The surface that the binder covers is a mostly greasy helical patch with acidic residues around it. It lies on D-alanine--poly(phosphoribitol) ligase subunit 2, a small bacterial carrier protein involved in attaching D-alanine to teichoic acids. The binder is a nanobody. The structures come from modelling and the outcomes from calculation, not from experiment, so every statement about binding here is a prediction. Residues are numbered sequentially along each chain shown, not by an antibody scheme.

Target sequence: MDLEREIRSFIEENFLYGESGGALEAEASLLESGVMDSTGVLELVTHLEAAYGIVVRDDELLPENLDSIRNLVEFVGRKRGLPAVEG

Starting binder: QVQLQESGGGLVQAGGSLRLSCAVSGSFFSIHILDWYRQAPGKQRELVASLLSAAWTNYADSVKGRFTITRDNAKNTVYLQMNSLKPEDTAVYYCHAIRRAGPGSPVLLHYWGQGTQVTVSS

Backbone model:
Amino acid sequence: MDLEREIRSFIEENFLYGESGGALEAEASLLESGVMDSTGVLELVTHLEAAYGIVVRDDELLPENLDSIRNLVEFVGRKRGLPAVEG
Amino acid sequence: QVQLQESGGGLVQAGGSLRLSCAVSGSFFSIHILDWYRQAPGKQRELVASLLSAAWTNYADSVKGRFTITRDNAKNTVYLQMNSLKPEDTAVYYCHAIRRAGPGSPVLLHYWGQGTQVTVSS
Repeated sequence: MDLEREIRSFIEENFLYGESGGALEAEASLLESGVMDSTGVLELVTHLEAAYGIVVRDDELLPENLDSIRNLVEFVGRKRGLPAVEG
Repeated sequence: QVQLQESGGGLVQAGGSLRLSCAVSGSFFSIHILDWYRQAPGKQRELVASLLSAAWTNYADSVKGRFTITRDNAKNTVYLQMNSLKPEDTAVYYCHAIRRAGPGSPVLLHYWGQGTQVTVSS
């Protein structure tokens, strides 16, 4: 399963519960569209860290990283190429 | 323990301005996201503004261009500047904070203030 499909499924299952009438556009703002709220951003971050083995720093809480499916796919792709190294 | 206390509410004429304050005691610098919510009588509580990071704010459509959320680290305080107030802005306003329990933790900790009443007369 490709990364976009995985991220889309997580968002649809956890933030769009039961409301699947319209396809969520990959470039649509997740916050401005009301799909998720500020709590949802942190829940998404914890999911990304667990599912993909990445670490999201506080200075990476940015709309260009996290506020659309496209941005998430690109962000996770970049982070997986350089996974966090723990001592 | 983190505690939030709102102040600055009151009665104001339509078109006027108020600035709400949320004093944060405890571990202010460990707070990741700060929000303002409001609840009008008979309605569900709704998000007004979020400060997700220094470079990321979000606003409800109904308040965009009129309300501004800011954070003053020196005073451990979050502000909501409310301009061009309308009667439909009448509500109890709540400060809300979120942090992760620790680095890499999946556990989110939420803190709420007790609320401050804003009443906008026509």

The target's Leu31, Val41, Leu42, Leu61, Leu62, Pro63 and Leu66 form the greasy part of the site, with Ser38 and Thr39 beside them. Glu49 and Asp67 add negative charge. In the starting design, the binder's Trp56 covers the widest area, reaching Leu31, Val41, Leu61, Leu62, Pro63, Leu66 and Asp67. Leu52, Ile33, Ile98 and Leu108 add smaller greasy contacts. Asp35 hydrogen-bonds to Ser38, and Arg100 forms a salt bridge with Glu49.

## Trial 1: leucine 52 to histidine

The mutation is leucine 52 to histidine, in CDR2 of the starting design. Leu52 rests against the target's Leu31, Ser38 and Val41. As a variant of the best design so far, the histidine version is predicted to be a far weaker binder, and the starting design is kept. The model finds no dependable placement for His52. A likely reason is that a polar ring is a poor replacement for a greasy side chain between Leu31 and Val41.

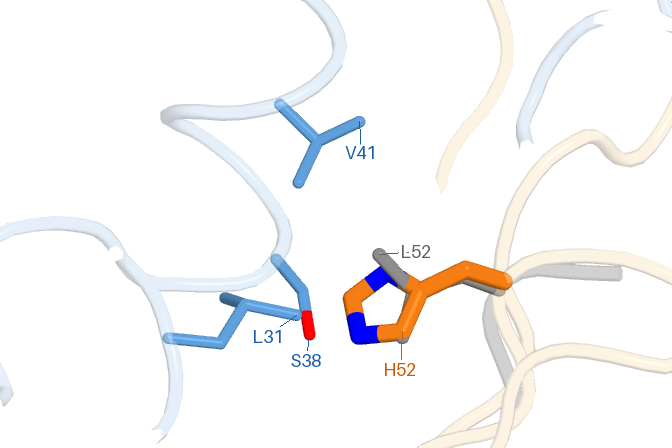
Close-up of leucine 52 to histidine, with the old side chain in gray, the new one in orange, and the target's Leu31, Ser38 and Val41 in blue. Each close-up shows one of several predicted models, with close polar atoms joined by dashes; some don't hold up in repeat predictions, and the text doesn't count them.

## Trial 2: isoleucine 33 to phenylalanine

The mutation is isoleucine 33 to phenylalanine, in CDR1. Ile33 touches the target's Ser38 and Leu42. From what the model says, this change likely enhances binding, and it is carried forward. Phe33 keeps both contacts and adds Val41 and Leu61. Nearby, binder His32 now meets Leu61, the Asn58 side chain hydrogen-bonds to the backbone of Leu31, and the Gly104 backbone hydrogen-bonds to Glu49. Ser53 loses its hydrogen bond to the backbone of Leu61. The larger aromatic side chain probably helps by covering more of the greasy patch.

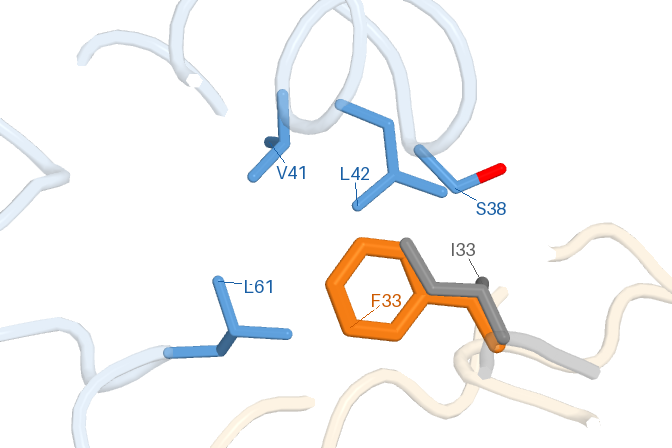
Close-up of isoleucine 33 to phenylalanine, with the target's Ser38, Val41, Leu42 and Leu61.

## Trial 3: phenylalanine 33 to valine and arginine 100 to glutamate

Two mutations are made together: phenylalanine 33 to valine, and arginine 100 to glutamate in CDR3. Phe33 covers Ser38, Val41, Leu42 and Leu61. Arg100 pairs with the target's Glu49 and Asp58, and its side chain hydrogen-bonds to the backbone of Val56. The pair is predicted to hurt binding badly, so the best design so far is unchanged. Val33 reaches only Leu42, and Glu100 sits near Glu49, which carries the same charge. Repulsion there is a likely contributor, though the pair cannot show how much each mutation costs.

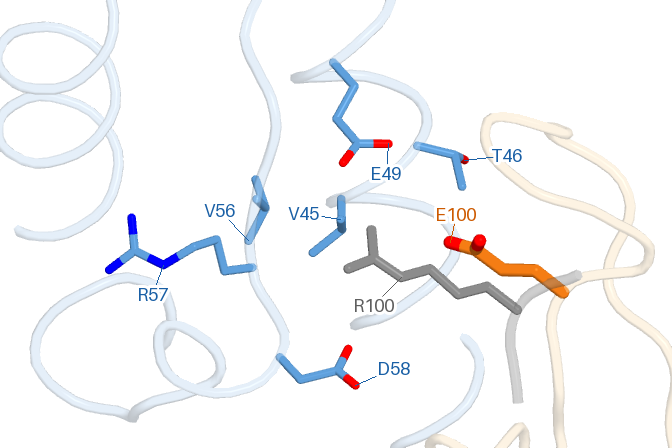
Close-up of arginine 100 to glutamate, with the target's Val45, Thr46, Glu49, Val56, Arg57 and Asp58.

## Trial 4: isoleucine 98 to valine

The mutation is isoleucine 98 to valine, in CDR3. Ile98 lies against the target's Thr39 and Leu42. As a variant of the best design so far, the valine version is predicted to bind about equally well, and it is not carried forward. Val98 keeps Leu42 but no longer reaches Thr39. Valine is slightly smaller yet still greasy, which may be why so little changes.

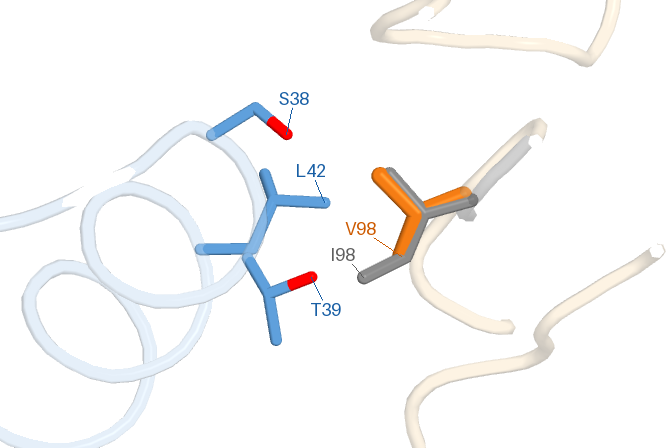
Close-up of isoleucine 98 to valine, with the target's Ser38, Thr39 and Leu42.

## Trial 5: phenylalanine 33 to tyrosine

The mutation is phenylalanine 33 to tyrosine. Phe33 touches Ser38, Val41, Leu42 and Leu61. From what the model says, the change has little or no effect on binding, and phenylalanine stays. Tyr33 keeps every contact except Leu61. Trp56 gains a hydrogen bond to Asp67 but loses Leu61, while His32 loses a hydrogen bond to Asp58 and Leu52 loses Val41. Tyrosine keeps the aromatic ring, which probably preserves most of the fit.

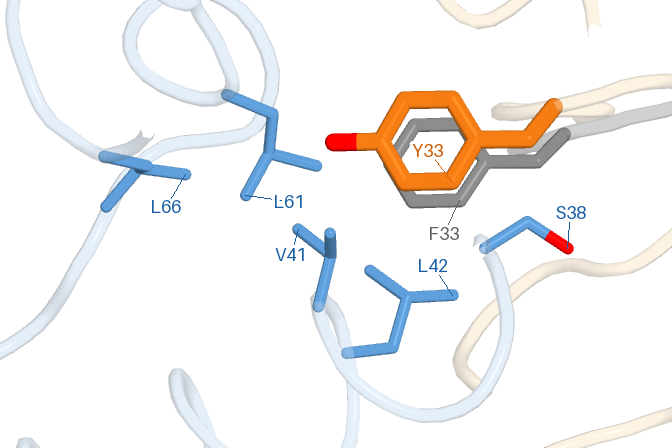
Close-up of phenylalanine 33 to tyrosine, with the target's Ser38, Val41, Leu42, Leu61 and Leu66.

## Trial 6: tryptophan 56 to valine and leucine 108 to serine

Two mutations are combined: tryptophan 56 to valine in CDR2, and leucine 108 to serine in CDR3. Trp56 covers Leu31, Val41, Leu61, Leu62, Pro63, Leu66 and Asp67, while Leu108 meets Leu42 and Glu43. Together they are predicted to weaken binding greatly, and the best design so far stands. Neither new side chain is placed with confidence. Both are smaller than the residues they replace, so lost greasy coverage is the likely reason, but the two effects are not separated.

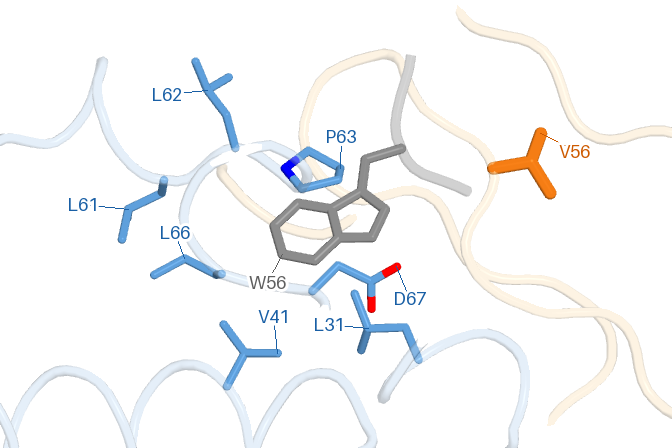
Close-up of tryptophan 56 to valine, with the target's Leu31, Val41, Leu61, Leu62, Pro63, Leu66 and Asp67.

## Trial 7: phenylalanine 33 to isoleucine and serine 105 to tyrosine

The mutations are phenylalanine 33 to isoleucine and, in CDR3, serine 105 to tyrosine. Phe33 covers Ser38, Val41, Leu42 and Leu61, whereas Ser105 only grazes the target's Thr46. As a variant of the best design so far, the double mutant is predicted to be a weaker binder and is set aside. Ile33 keeps only Ser38 and Leu42, and Tyr105 touches Thr46 no more firmly than serine did. Ser53 regains Leu61, but His32 loses it, and Asn58 loses its hydrogen bond to Leu31. The smaller side chain at 33 may contribute, though the pair leaves this open.

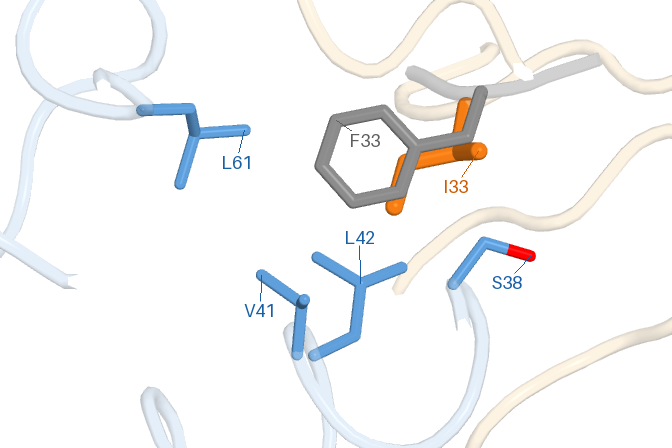
Close-up of phenylalanine 33 to isoleucine, with the target's Ser38, Val41, Leu42 and Leu61.

## Trial 8: phenylalanine 33 to glutamate and isoleucine 98 to tyrosine

Here phenylalanine 33 to glutamate is paired with isoleucine 98 to tyrosine. Phe33 covers Ser38, Val41, Leu42 and Leu61, and Ile98 meets Thr39 and Leu42. From what the model says, the pair likely diminishes binding by a large margin, and it is not kept. Tyr98 gains hydrogen bonds to Ser38 and to the backbone of Ser38 and Thr39. Glu33, however, makes only marginal contact with the patch, and Arg100 loses Asp58 and the backbone of Val56. A charged side chain facing greasy residues is a plausible cause, but the trial does not isolate it.

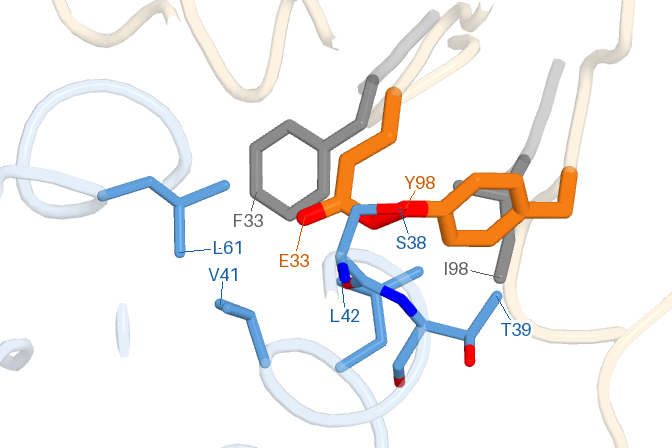
Close-up of phenylalanine 33 to glutamate and isoleucine 98 to tyrosine, with the target's Ser38, Thr39, Val41, Leu42 and Leu61.

## Trial 9: alanine 55 to arginine and asparagine 58 to tyrosine

Two CDR2 mutations are made: alanine 55 to arginine and asparagine 58 to tyrosine. Ala55 has no steady contact with the target. Asn58 lies against Leu31, and its side chain hydrogen-bonds to that residue's backbone. The pair is predicted to help binding, and both mutations are carried forward. Arg55 forms a salt bridge with the target's Glu64. Tyr58 gives up the hydrogen bond but stays against Leu31, and the binder's Lys64 now pairs with the target's Glu32. The added charge pairing is a likely reason, although the two mutations are not tested separately.

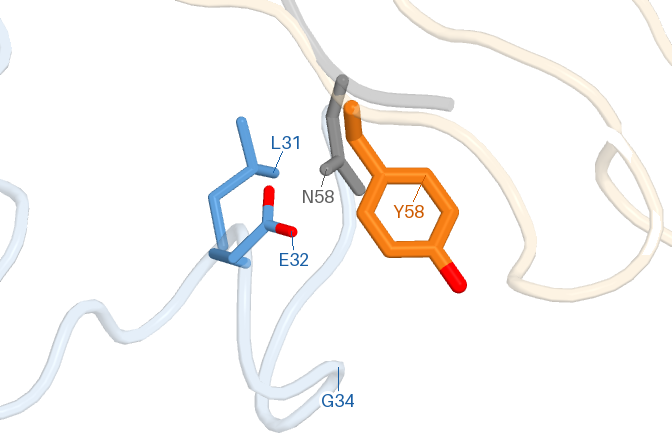
Close-up of asparagine 58 to tyrosine, with the target's Leu31, Glu32 and Gly34.

## Trial 10: phenylalanine 33 to isoleucine

The mutation is phenylalanine 33 to isoleucine, now alone and in the updated design. Phe33 again spans Ser38, Val41, Leu42 and Leu61. As a variant of the best design so far, the isoleucine version is predicted to be about as effective a binder, and phenylalanine remains. Ile33 holds only Leu42, and His32 loses Asp58 and Leu61. In return, Ser53 gains contact with Leu61 and a hydrogen bond to its backbone, while Tyr58 meets Glu32. These gains may offset the losses.

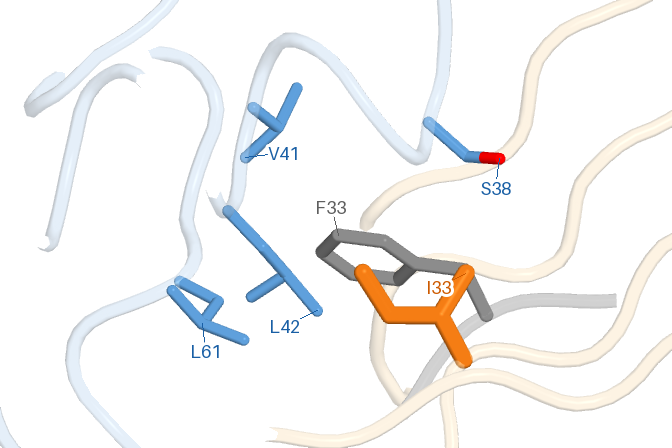
Close-up of phenylalanine 33 to isoleucine, with the target's Ser38, Val41, Leu42 and Leu61.

## Trial 11: phenylalanine 33 to tyrosine and leucine 108 to valine

The mutations are phenylalanine 33 to tyrosine and leucine 108 to valine. Phe33 covers Ser38, Val41, Leu42 and Leu61, and Leu108 meets Leu42 and Glu43. From what the model says, the pair likely diminishes binding greatly, so the best design so far is retained. Tyr33 keeps only Leu42 and Leu61, and His32 loses Asp58 and Leu61. Val108 keeps both of leucine's contacts. These modest changes do not fully explain so large a drop.

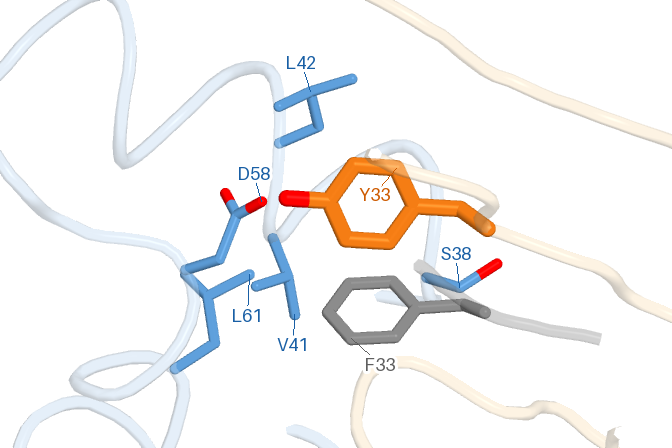
Close-up of phenylalanine 33 to tyrosine, with the target's Ser38, Val41, Leu42, Asp58 and Leu61.

## Trial 12: aspartate 35 to glycine and arginine 55 to serine

Aspartate 35 to glycine, in CDR1, is combined with arginine 55 to serine. Asp35 hydrogen-bonds to the target's Ser38, and Arg55 pairs with Glu64. The pair is predicted to hurt binding severely and is dropped. Gly35 makes no steady contact, Ser55 only skims Leu62, and the binder shifts on the target. Phe33 loses Val41, Leu42 and Leu61, while Ser50 picks up a hydrogen bond to Ser38. Removing two polar anchors at once is the likely reason, with their shares unknown.

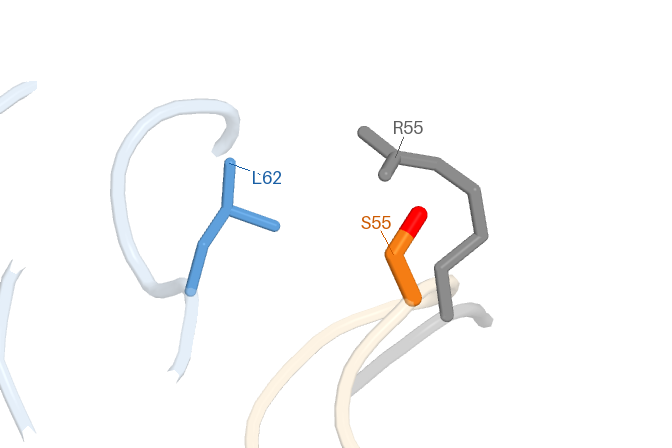
Close-up of arginine 55 to serine, with the old binder laid onto the new pose and the target's Leu62 drawn.

## Trial 13: leucine 108 to histidine

The mutation is leucine 108 to histidine. Leu108 touches Leu42 and Glu43. As a variant of the best design so far, the histidine version is predicted to bind about equally well, and leucine stays. His108 keeps both contacts and adds hydrogen bonds to Thr46 and the backbone of Leu42. The new polar contacts probably make up for the lost greasiness.

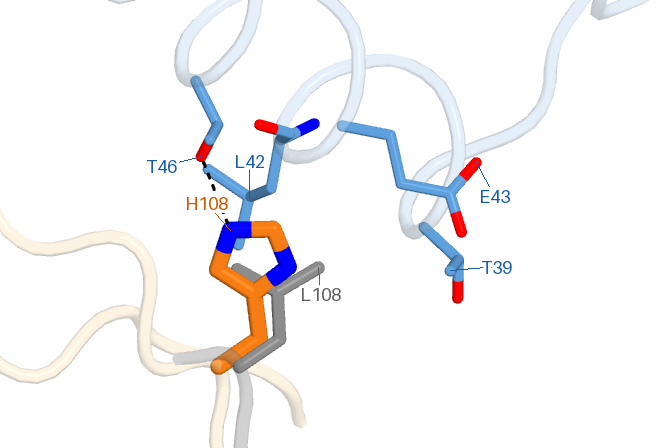
Close-up of leucine 108 to histidine, with the target's Thr39, Leu42, Glu43 and Thr46.

## Trial 14: aspartate 35 to asparagine and leucine 108 to isoleucine

The mutations are aspartate 35 to asparagine and leucine 108 to isoleucine. Asp35 hydrogen-bonds to Ser38, and Leu108 meets Leu42 and Glu43. From what the model says, the pair likely has no real effect on binding, and neither mutation is adopted. Asn35 keeps the hydrogen bond and Ile108 keeps both contacts. Each replacement resembles the original in size, which fits the small effect.

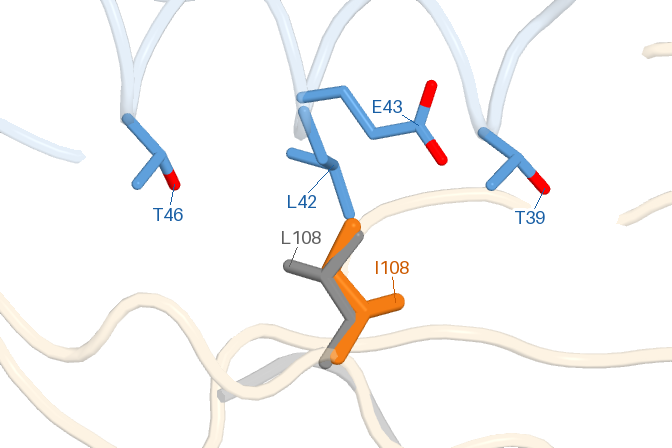
Close-up of leucine 108 to isoleucine, with the target's Thr39, Leu42, Glu43 and Thr46.

## Trial 15: tryptophan 56 to leucine and proline 106 to histidine

Tryptophan 56 to leucine is paired with proline 106 to histidine, in CDR3. Trp56 covers its seven target residues and hydrogen-bonds to Asp67, while Pro106 only brushes Thr46. The pair is predicted to hurt binding badly, and the best design so far is unchanged. Leu56 meets only Glu32, Pro63 and Asp67. His106 settles against Thr46, but Arg55 loses its salt bridge with Glu64. Leucine is probably too small to cover what tryptophan covers, though the pair is not separated.

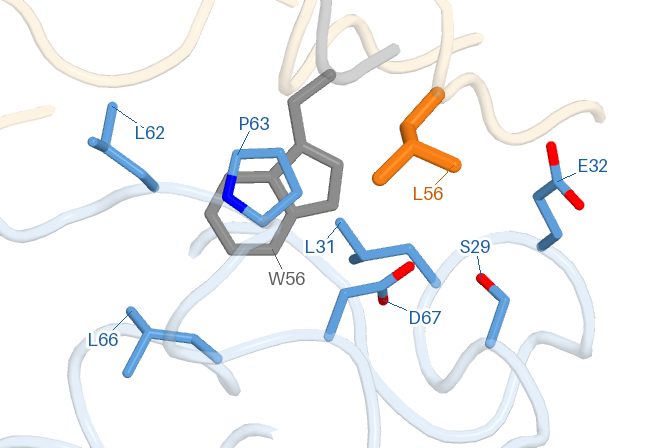
Close-up of tryptophan 56 to leucine, with the target's Ser29, Leu31, Glu32, Leu62, Pro63, Leu66 and Asp67.

## Trial 16: isoleucine 31 to arginine and isoleucine 98 to valine

The mutations are isoleucine 31 to arginine, in CDR1, and isoleucine 98 to valine. Ile31 has no steady contact with the target, and Ile98 meets Thr39 and Leu42. As a variant of the best design so far, the double mutant is predicted to be a stronger binder, and both mutations are carried forward. Arg31 forms a salt bridge with Asp58, where His32 loses its contacts. Val98 touches Ser38 and Leu42. The new salt bridge is the likelier source of the gain, since valine 98 alone changed little in an earlier design, but this pair does not prove it.

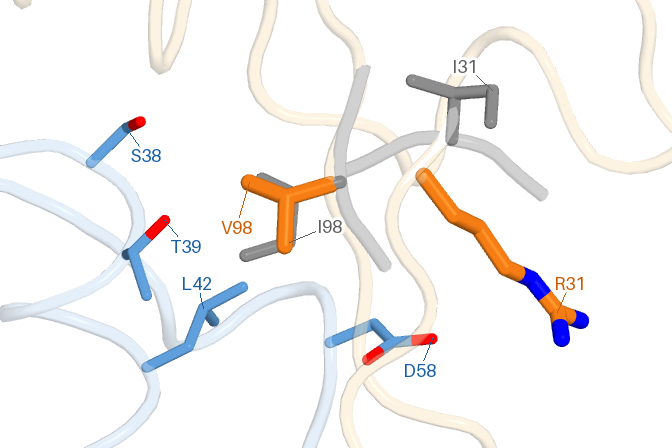
Close-up of isoleucine 31 to arginine and isoleucine 98 to valine, with the target's Ser38, Thr39, Leu42 and Asp58.

## Trial 17: proline 106 to lysine

The mutation is proline 106 to lysine. Pro106 lies at the edge of the interface, barely reaching Thr46. From what the model says, the change likely has no effect on binding, and proline stays. Lys106 reaches Thr46 just as weakly, which suggests that this position carries little of the interface.

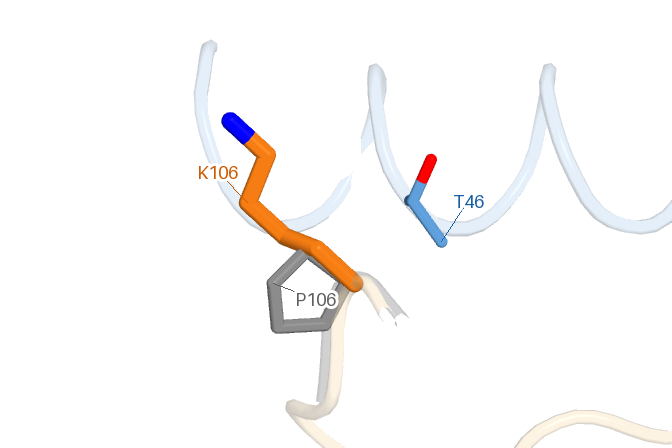
Close-up of proline 106 to lysine, with the target's Thr46.

## Trial 18: phenylalanine 33 to tyrosine

The mutation is phenylalanine 33 to tyrosine, made alone in the design that now carries Arg31. Phe33 covers Ser38, Val41, Leu42 and Leu61. The change is predicted to hurt binding greatly, and phenylalanine is kept. Tyr33 holds Leu42 and Leu61 and hydrogen-bonds to Asp58, but Arg31 loses its salt bridge with that same aspartate. Trp56 also loses its hydrogen bond to Asp67. The lost charge pairing may explain why tyrosine costs more here than it did alone in Trial 5.

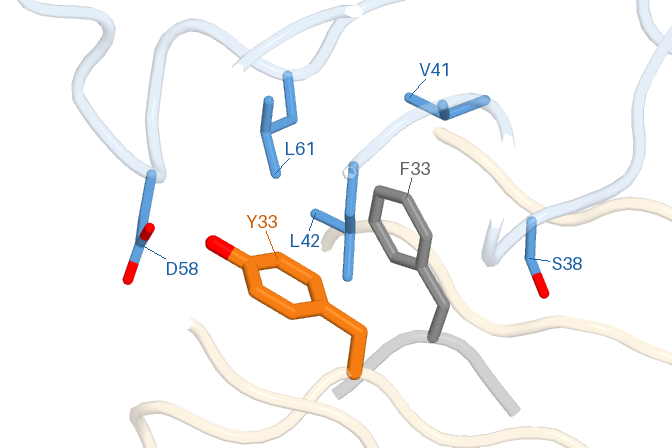
Close-up of phenylalanine 33 to tyrosine, with the target's Ser38, Val41, Leu42, Asp58 and Leu61.

## Trial 19: threonine 57 to alanine and glycine 104 to threonine

Threonine 57 to alanine, in CDR2, is combined with glycine 104 to threonine, in CDR3. Thr57 only grazes Leu31, while the backbone of Gly104 hydrogen-bonds to Glu49. As a variant of the best design so far, the double mutant is predicted to be a weaker binder and is not adopted. Neither new residue makes steady contact. Arg31 loses Asp58, and Arg100 loses the backbone of Val56. Threonine's extra bulk at 104 may disturb the loop, but the pair does not isolate this.

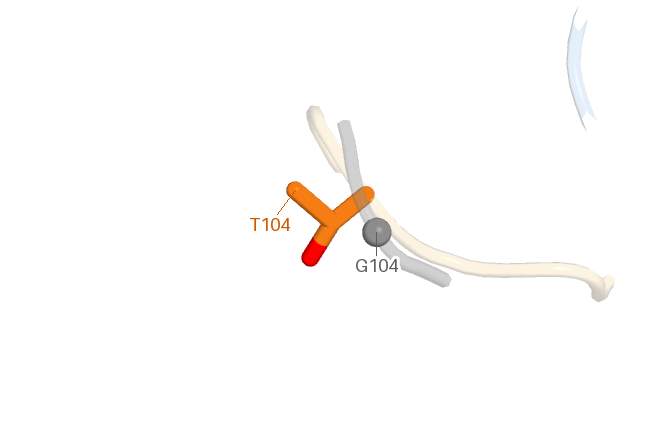
Close-up of glycine 104 to threonine, with the old binder laid onto the new pose and no target residue close enough to be drawn.

## The best design and what the target wants

The best design overall is the one from Trial 16. It differs from the start by arginine 31, phenylalanine 33, arginine 55, tyrosine 58 and valine 98, and it is predicted to bind far better than the starting design.

Final binder: QVQLQESGGGLVQAGGSLRLSCAVSGSFFSRHFLDWYRQAPGKQRELVASLLSARWTYYADSVKGRFTITRDNAKNTVYLQMNSLKPEDTAVYYCHAVRRAGPGSPVLLHYWGQGTQVTVSS

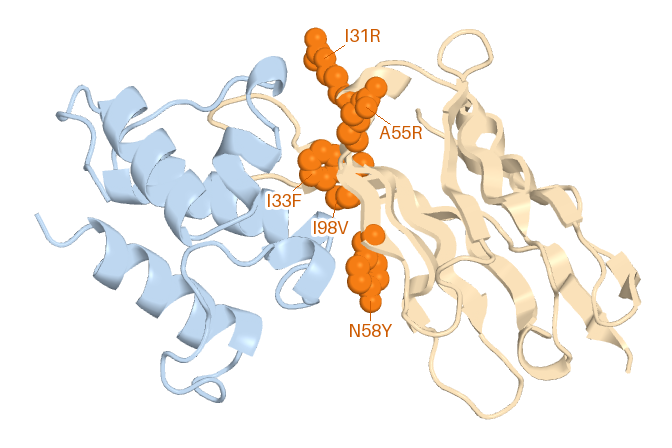
The whole final complex, with the target in pale blue, the binder in pale orange, and the side chains that differ from the start as orange spheres.

The predictions favor a binder that fills the greasy patch and places positive charge at its acidic rim. In the patch, position 56 appears to want tryptophan: valine and leucine both fare far worse, though each comes with a second mutation. Position 52 favors leucine, and histidine alone is very costly. Position 33 favors a greasy side chain. Phenylalanine improves on isoleucine in the starting design, but the two are about equal later, and tyrosine ranges from neutral to very costly depending on the rest of the design. Position 98 accepts isoleucine or valine. Position 108 is more tolerant, since histidine is neutral alone and isoleucine is neutral alongside asparagine 35.

At the rim, arginine suits position 100, facing Glu49 and Asp58, and position 31, facing Asp58. Lys64 pairs with Glu32 in the final model. Arginine 55 arrives in a favorable pair, but its salt bridge is not among the final model's confident contacts, so its value is less certain. Position 35 needs a side chain that can hydrogen-bond to Ser38, and either aspartate or asparagine appears to serve.

The predictions advise against acidic side chains at 33 and 100, small ones at 56, and the loss of the polar side chain at 35, although all of these were tested only in pairs. Glycine 104 is also best left alone, with the same caution. Position 106 matters little, as lysine there changes almost nothing.